# A nanobody interface with antibiotic biosynthesis monooxygenase

The starting design is a 122-residue nanobody that sits with its CDR3 loop along a strand of the target, a bacterial antibiotic biosynthesis monooxygenase. All structures here are predicted, and each outcome comes from comparing computed interfaces rather than from measurement.

Target sequence: MVIVAGHLILKNGARDRFLAASEPAVRLARCATGCRDFAVSADLIDPNRINVYEEWETRDDLTRFRESGPDAALMDSIVEVRVREFVVADADGRG

Starting design: EVQLVESGGGLVQPGGSLRLSCAASGFLFKLFTMGWFRQAPGQEREFVALIDPTGGGADYEDSAKGRFTISRDNAKNTVYLQMNSLKPEDTGVYFCAAGLLTSGTESSYNYWGQGTQVTVSS

Predicted complex (target, then binder):
């Protein structure tokens, strides 16, 4: 299992538009093979922050979903990306 | 056009040092995690080091810890790999890579350089 988690920092005033533009991608991701969870959420405290959380059954599932690369229109609003991958080992220590 | 251009490779004696540079253009460098990977002849490409977009977090493969230091200069769109105490096992082509996810896994990187040769032999 692979977890993708972290946050984005956006330009001032861009968050609502970014969230609305992200909705089709979130809907597609939640229907994608191997996606266990996919969330893009406004941060409670920082009005320019978006929190990201994804769970994928396998790395191949994650890679396949991300093949087309990032959406250029969404990238224009982003000032900082702090998102990383974590490989989650099962109970016997296998990843 | 995205470009990653590695330099600084060469021939060095065991125990020696090299500093690799990777000049980046054509993308928002400051948003990307930068990584170094290496490929020895006849082997798969393997992770060496990464540095997050801010320069605050770095990670290394086990044999590089304590010997290699990754750094970046976001004003110059450049990532560096300082390699000390080099061993023959470090020989290979070193590739610079850029990705939006911080990960030691090759498939998570979007852009790749053509590589620079590092040879460590007596």
């Amino acid at each position: 299992m692979v977890i993708v988690a972290g946050h984005l920092i956006l330009k001032n005033g861009a968050r609502d538009r970014f969230l609305a533009a992200s909705e089709p991608a979130v809907r597609l991701a939640r229907c994608a093979t191997g996606c266990r969870d996919f969330a893009v959420s406004a941060d409670l405290i920082d009005p320019n922050r978006i929190n990201v959380y994804e769970e994928w059954e396998t790395r191949d599932d994650l890679t396949r979903f991300r093949e087309s690369g990032p959406d250029a229109a969404l990238m224009d609003s982003i000032v900082e990306v702090r998102v990383r991958e974590f490989v989650v080992a099962d109970a016997d220590g296998r990843g | 056009e995205v470009q990653l251009v590695e330099s600084g490779g060469g021939l060095v004696q065991p125990g020696g040092s090299l500093r690799l540079s990777c000049a980046a253009s054509g993308f928002l460098f400051k948003l990307f995690t930068m990584g170094w990977f290496r490929q020895a002849p006849g082997q798969e490409r393997e992770f060496v080091a990464l540095i997050d977009p801010t320069g605050g977090g770095a990670d290394y493969e086990d044999s590089a810890k304590g010997r290699f230091t990754i750094s970046r200069d976001n004003a110059k769109n450049t990532v560096y790999l300082q390699m000390n105490s080099l061993k023959p096992e470090d020989t290979g082509v070193y590739f610079c890579a850029a990705g939006l996810l911080t990960s030691g896994t090759e498939s998570s990187y979007n852009y790749w350089g053509q590589g620079t040769q590092v040879t460590v032999s007596s």

Numbering runs sequentially along each chain, with no antibody scheme. Binder T102 forms backbone-to-backbone hydrogen bonds with target V83 and E85, and L100 and L101 add nonpolar packing beside it. Further along CDR3, serines and a threonine hydrogen-bond to target R59, T63 and E85. CDR1 rests L31 on target residues 78 to 81, while CDR2 brings T54 against target R82.

Each mutant is made from and compared with the reference, the best design so far, which is initially this one.

## CDR1 and CDR2 beside the target strand

The first mutant changes P to V at position 53, where the CDR2 proline only grazes target V81. It scores far below the reference and has no reliable predicted pose. With so little contact to lose, the likely cause is structural: proline restricts the backbone and may hold the loop in shape.

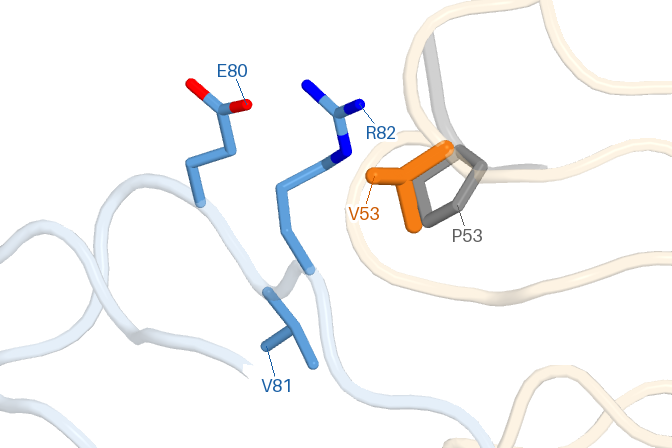
P to V at position 53, overlaid on the reference pose, with the old side chain gray, the new one orange and target E80, V81 and R82 blue. Dashes in these pictures mark polar contacts in a single prediction; the discussion ignores those that don't recur across predictions.

In CDR1, K30 makes marginal contact with target V79. Changing K to F at position 30 puts the mutant far below the reference. Its placement is uncertain, so contacts offer no explanation, though an aromatic ring may be poorly suited to a site that held a flexible, charged group.

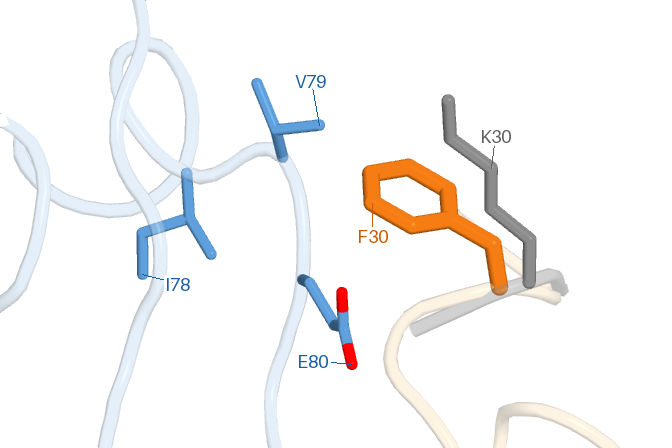
K to F at position 30, overlaid on the reference pose near target I78, V79 and E80.

The substitution of L to Y at position 31 replaces a side chain that lies against target I78, V79, E80 and V81. The result is far below the reference, with no dependable pose. Tyrosine's long, rigid ring may not fit the surface that leucine covers.

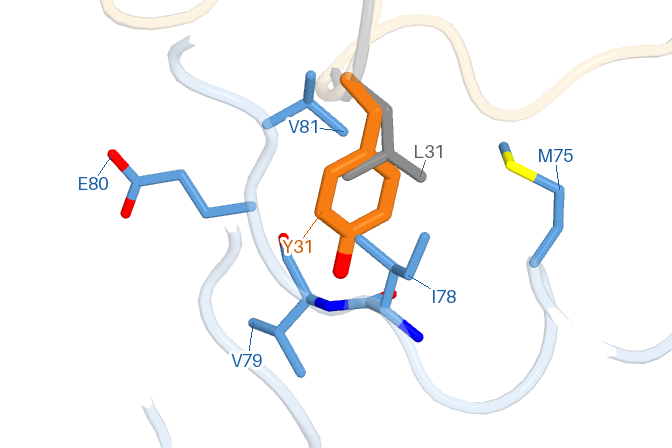
L to Y at position 31, overlaid on the reference pose with target M75 and I78 to V81.

## The paired backbone and its flanking contacts

One mutant combines T to N at position 102 with S to H at position 103. Besides pairing with the strand, T102 leans on target R84, while S103 touches and hydrogen-bonds to target E85. The pair scores far below the reference and cannot be placed with confidence. Larger side chains may disturb the close approach to the strand, but the two effects cannot be separated.

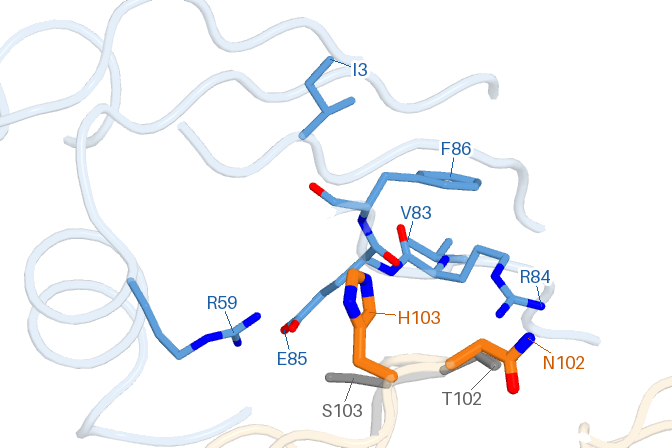
T to N at position 102 and S to H at position 103, overlaid on the reference pose near target R59 and V83 to F86.

Another combination is T to Y at position 54 and T to I at position 102, whose threonines rest against target R82 and R84, respectively. This mutant scores below the reference. Its pose is unreliable, and although both substitutions add bulk, neither can be blamed alone.

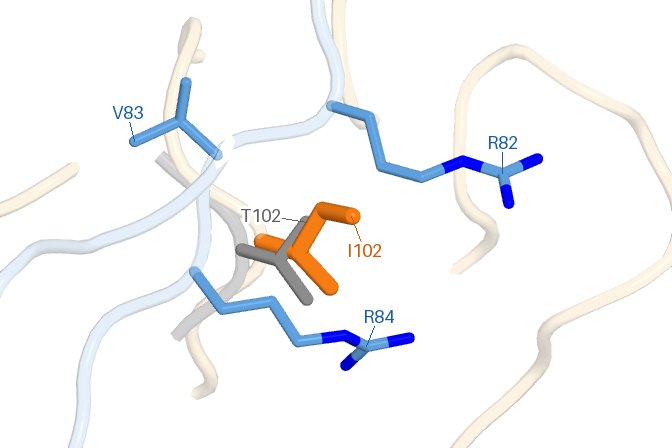
T to I at position 102, with target R82, V83 and R84.

Changing L to V at position 31 shortens the side chain covering target I78 to V81. The mutant falls far below the reference, and no convincing pose emerges. Valine is still hydrophobic, so this result and the tyrosine one suggest that reach and shape matter here.

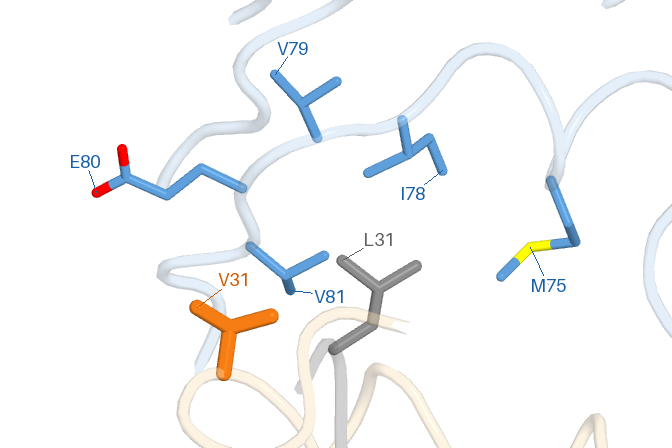
L to V at position 31, with target M75 and I78 to V81.

In CDR3, L100 nestles against target P70 and M75. With L to D at position 100, the design scores far below the reference and lacks a trustworthy pose. Aspartate probably pays to shed water beside these nonpolar residues, which offer no compensating charge.

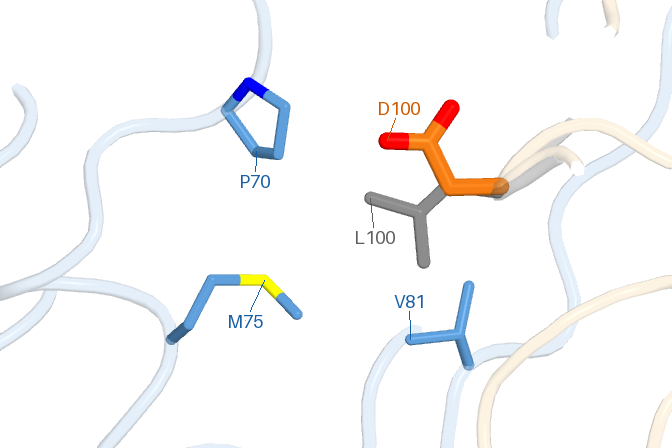
L to D at position 100, overlaid on the reference pose near target P70, M75 and V81.

The substitution of T to V at position 102 exchanges a hydroxyl for a methyl on the residue that pairs with target V83 and E85 and touches R84. It lands far below the reference, with its placement unresolved. Because the two side chains are nearly the same shape, the hydroxyl seems important, perhaps for solvation or loop conformation.

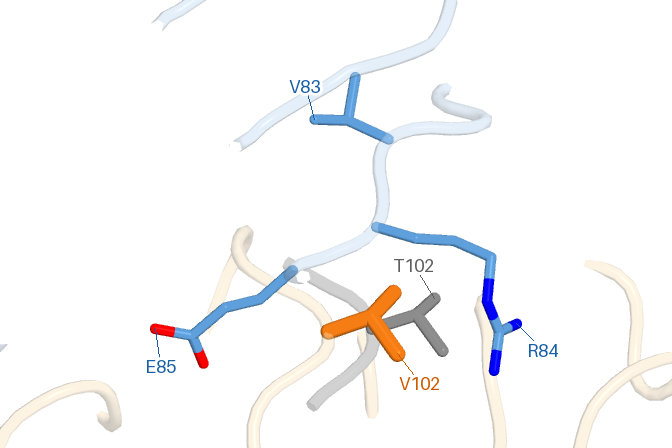
T to V at position 102, with target V83, R84 and E85.

Changing L to K at position 31 introduces a positive charge where leucine meets target I78, V79, E80 and V81. This mutant scores far below the reference. No reliable pose shows lysine pairing with E80, and the likeliest reading of the tyrosine, valine and lysine results is that the site prefers leucine's particular nonpolar shape.

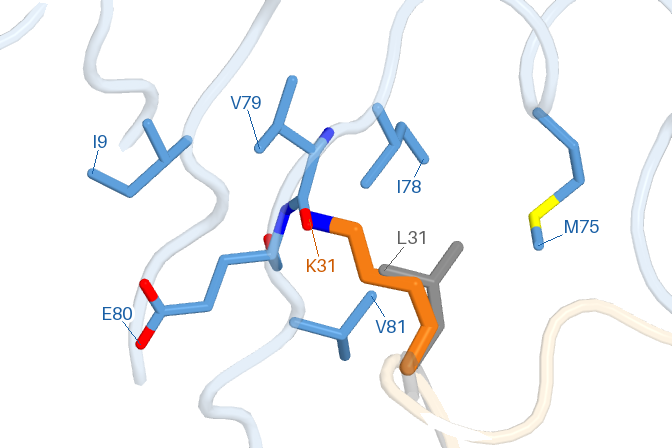
L to K at position 31, overlaid on the reference pose with target I9, M75 and I78 to V81.

## Packing around target V83

Binder L101 lies against target R66, in a helix, and V83 and E85, in the strand. Changing L to I at position 101 lifts the mutant above the starting design, and it becomes the reference.

Isoleucine packs along target V83, R84 and E85. Elsewhere, binder S108 gains a hydrogen bond to target R66, and binder L31 loses touch with target V81. Branching at the beta carbon favors an extended backbone, which may support the strand pairing next door.

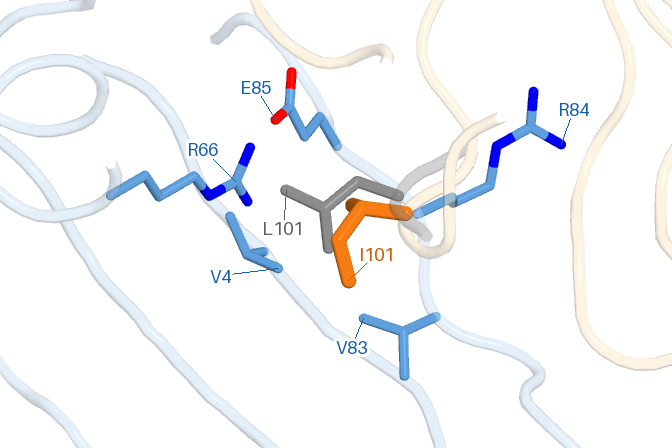
L to I at position 101, with target V4, R66 and V83 to E85.

Going from I to V at position 101 trims a carbon from the side chain lying on target V83, R84 and E85. The mutant scores about level with the reference, so I101 stays. Valine keeps the same partners, consistent with beta branching mattering more than the extra carbon.

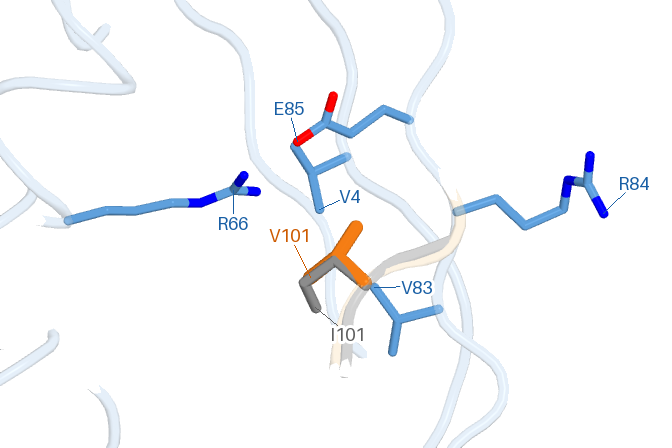
I to V at position 101, with target V4, R66 and V83 to E85.

## The CDR1 edge

The substitution of L to K at position 28 alters a residue with no consistent target contact. It scores above the reference and is carried forward with I101. The lysine hydrogen-bonds to the backbone of target M75, although it also approaches the like charge of target K11. The new bond, or the removal of an unused hydrophobic side chain, may outweigh that repulsion.

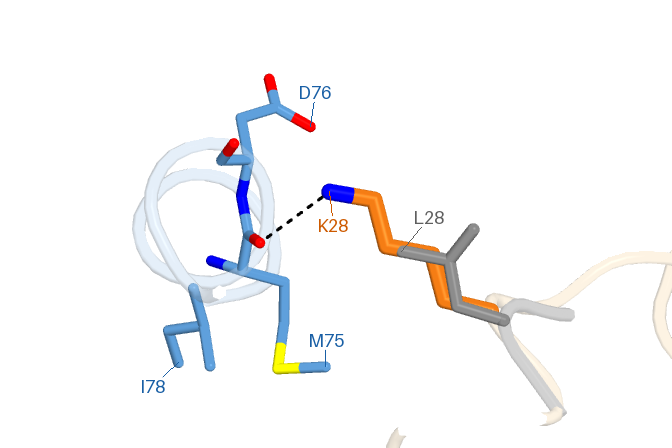
L to K at position 28, with target M75, D76 and I78.

## Around the target's arginines

In the current reference, binder T105 rests against target R59. Changing T to S at position 105 leaves the score essentially unchanged, and threonine is kept. Serine makes the same contact, suggesting that the methyl group contributes little.

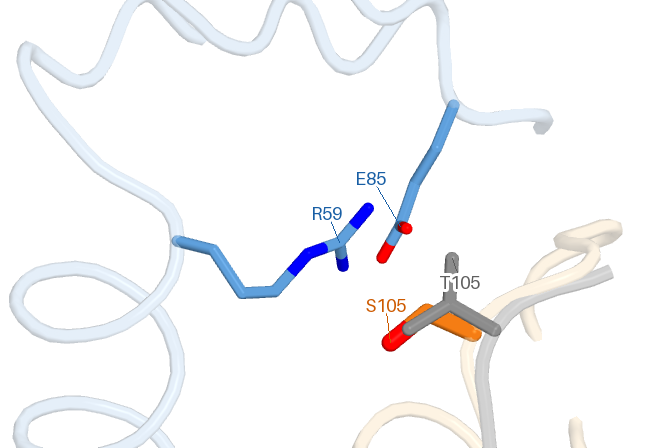
T to S at position 105, with target R59 and E85.

The next mutant joins D to E at position 52 with T to D at position 105. Binder D52 has no stable partner on the target, while T105 touches target R59. Together they score above the reference, and both enter the new one.

E52 forms salt bridges with target R82 and R84, presumably through its longer reach. D105 keeps the packing against target R59 and adds a salt bridge to it. Acidic groups suit these arginines, but this comparison cannot divide the credit between the substitutions.

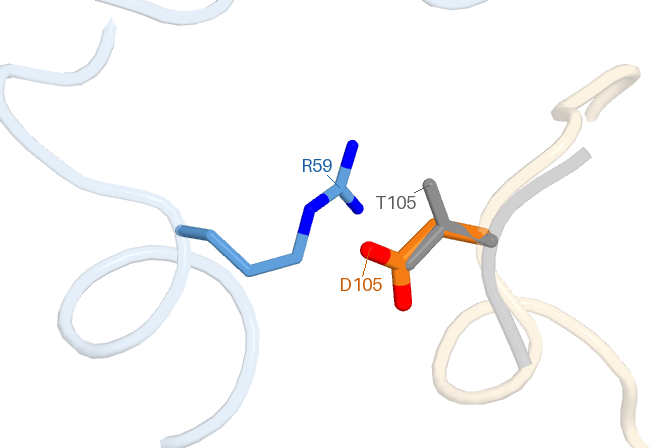
T to D at position 105, with target R59.

Binder D59, in CDR2, now has a salt bridge to target R84. A mutant with D to E at position 59 scores on a par with the reference and is not adopted. The bridge persists, so either acid appears able to reach the flexible arginine.

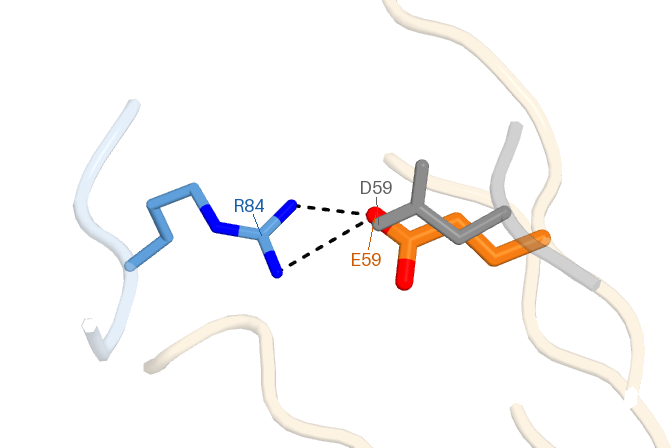
D to E at binder position 59, with target R84.

Changing T to L at position 102 places a larger, nonpolar group on the strand-pairing residue beside target R84. The score drops far below the reference.

Leucine retains the backbone bonds and the packing, but binder D59 loses its salt bridge to R84. Binder K28 gains a hydrogen bond to the backbone of target D76 while nearing the positive charge of target K11, and binder S107 gains one to target R59. Leucine may disturb the polar surroundings of R84, and like valine it lacks the hydroxyl.

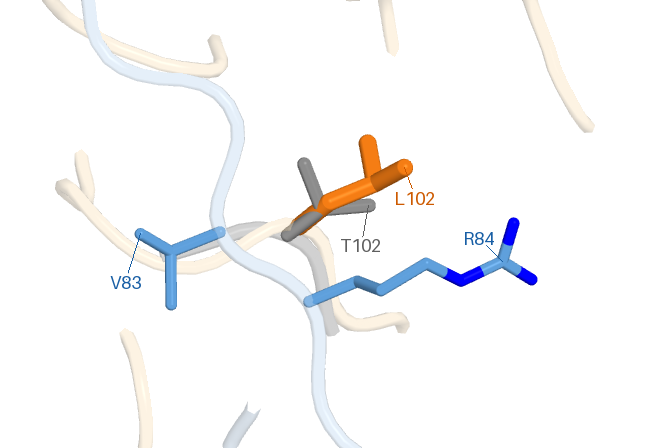
T to L at position 102, with target V83 and R84.

Combining D to E at position 59 with T to E at position 102 alters both a salt bridge and a packing contact with target R84. This mutant scores far below the reference.

E102 keeps the backbone pairing and packing and forms its own salt bridge with R84, while binder I101 picks up target V4. However, binder E52 loses its bridge to R84, and binder E59 scarcely reaches that arginine. The acids may be competing for one partner. Since E59 alone makes little difference, the likely cause is E102, by itself or in combination with it.

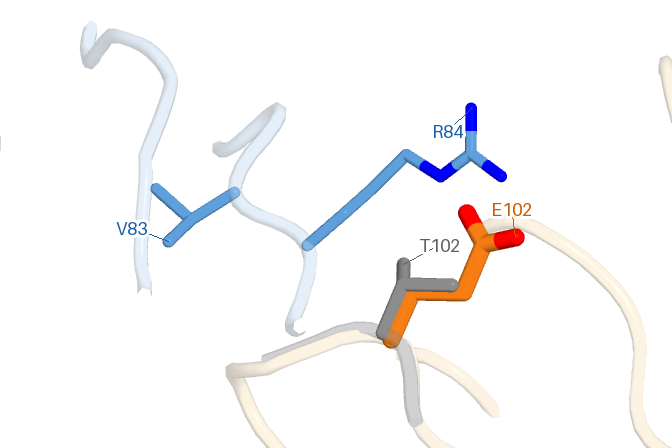
T to E at position 102, with target V83 and R84.

The substitution of D to F at position 105 replaces the acid that packs and pairs with target R59. It scores roughly even with the reference, which keeps D105. The ring lies against target R59 and V87, so added packing may make up for the missing salt bridge.

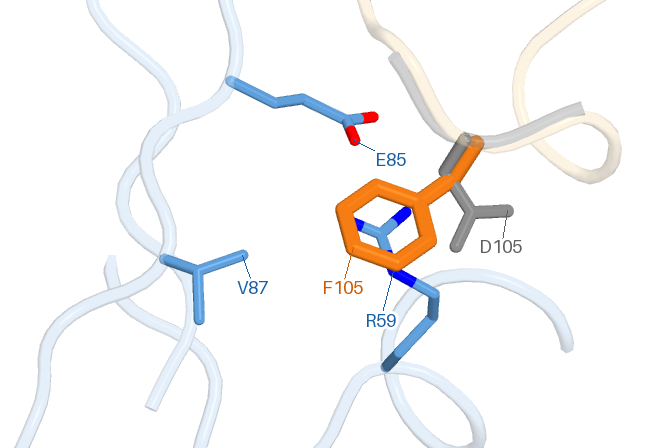
D to F at position 105, with target R59, E85 and V87.

Changing E to Q at position 52 neutralizes the side chain that bridges to target R82 and R84. The score is about the same as the reference's, and E52 remains. Glutamine only brushes the arginines, which suggests that these salt bridges are dispensable in this setting, perhaps because their attraction is offset by the cost of desolvating the charges.

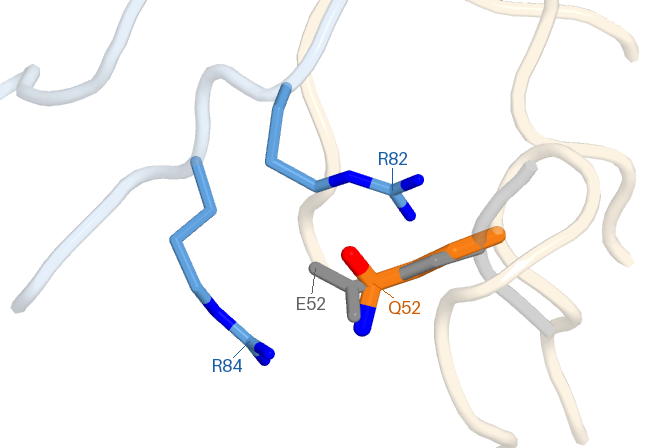
E to Q at position 52, with target R82 and R84.

## The interface as a whole

The best design carries L to K at position 28, D to E at position 52, L to I at position 101 and T to D at position 105. It scores far above the starting design, and its interface is predicted with moderate confidence.

Final design: EVQLVESGGGLVQPGGSLRLSCAASGFKFKLFTMGWFRQAPGQEREFVALIEPTGGGADYEDSAKGRFTISRDNAKNTVYLQMNSLKPEDTGVYFCAAGLITSGDESSYNYWGQGTQVTVSS

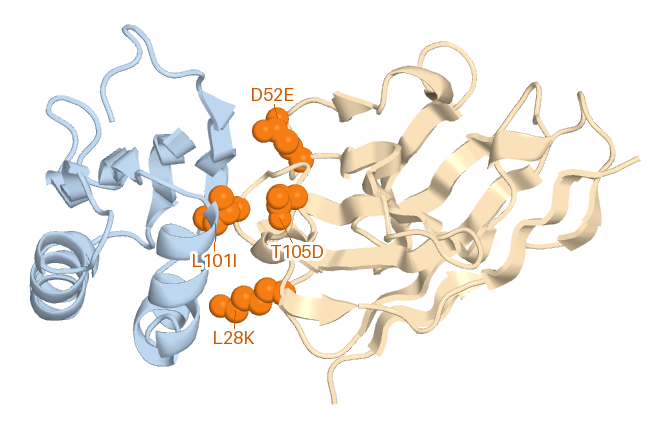
The final complex, with the target pale blue, the binder pale orange and the side chains that differ from the start as orange spheres.

The predictions favor a binder whose CDR3 backbone pairs with target V83 and E85, with a beta-branched hydrophobic residue at position 101 and threonine at 102. Leucines at binder positions 31 and 100 supply packing near target V79 and M75, while binder S103 and S108 hydrogen-bond to target E85. Binder P53 and K30 are also preferred to the replacements tried, despite their sparse initial contacts.

Around this core there is more freedom. Lysine is favored over leucine at binder position 28, although it keeps no steady contact in the final complex. Acids at binder positions 52, 59 and 105 complement the target's arginines, yet glutamine at 52, the longer acid at 59 or phenylalanine at 105 each does about as well.

For predicted binding, the changes to avoid are resizing or charging L31, putting an acid at position 100, and replacing T102, even with a residue that preserves its backbone bonds or adds a salt bridge.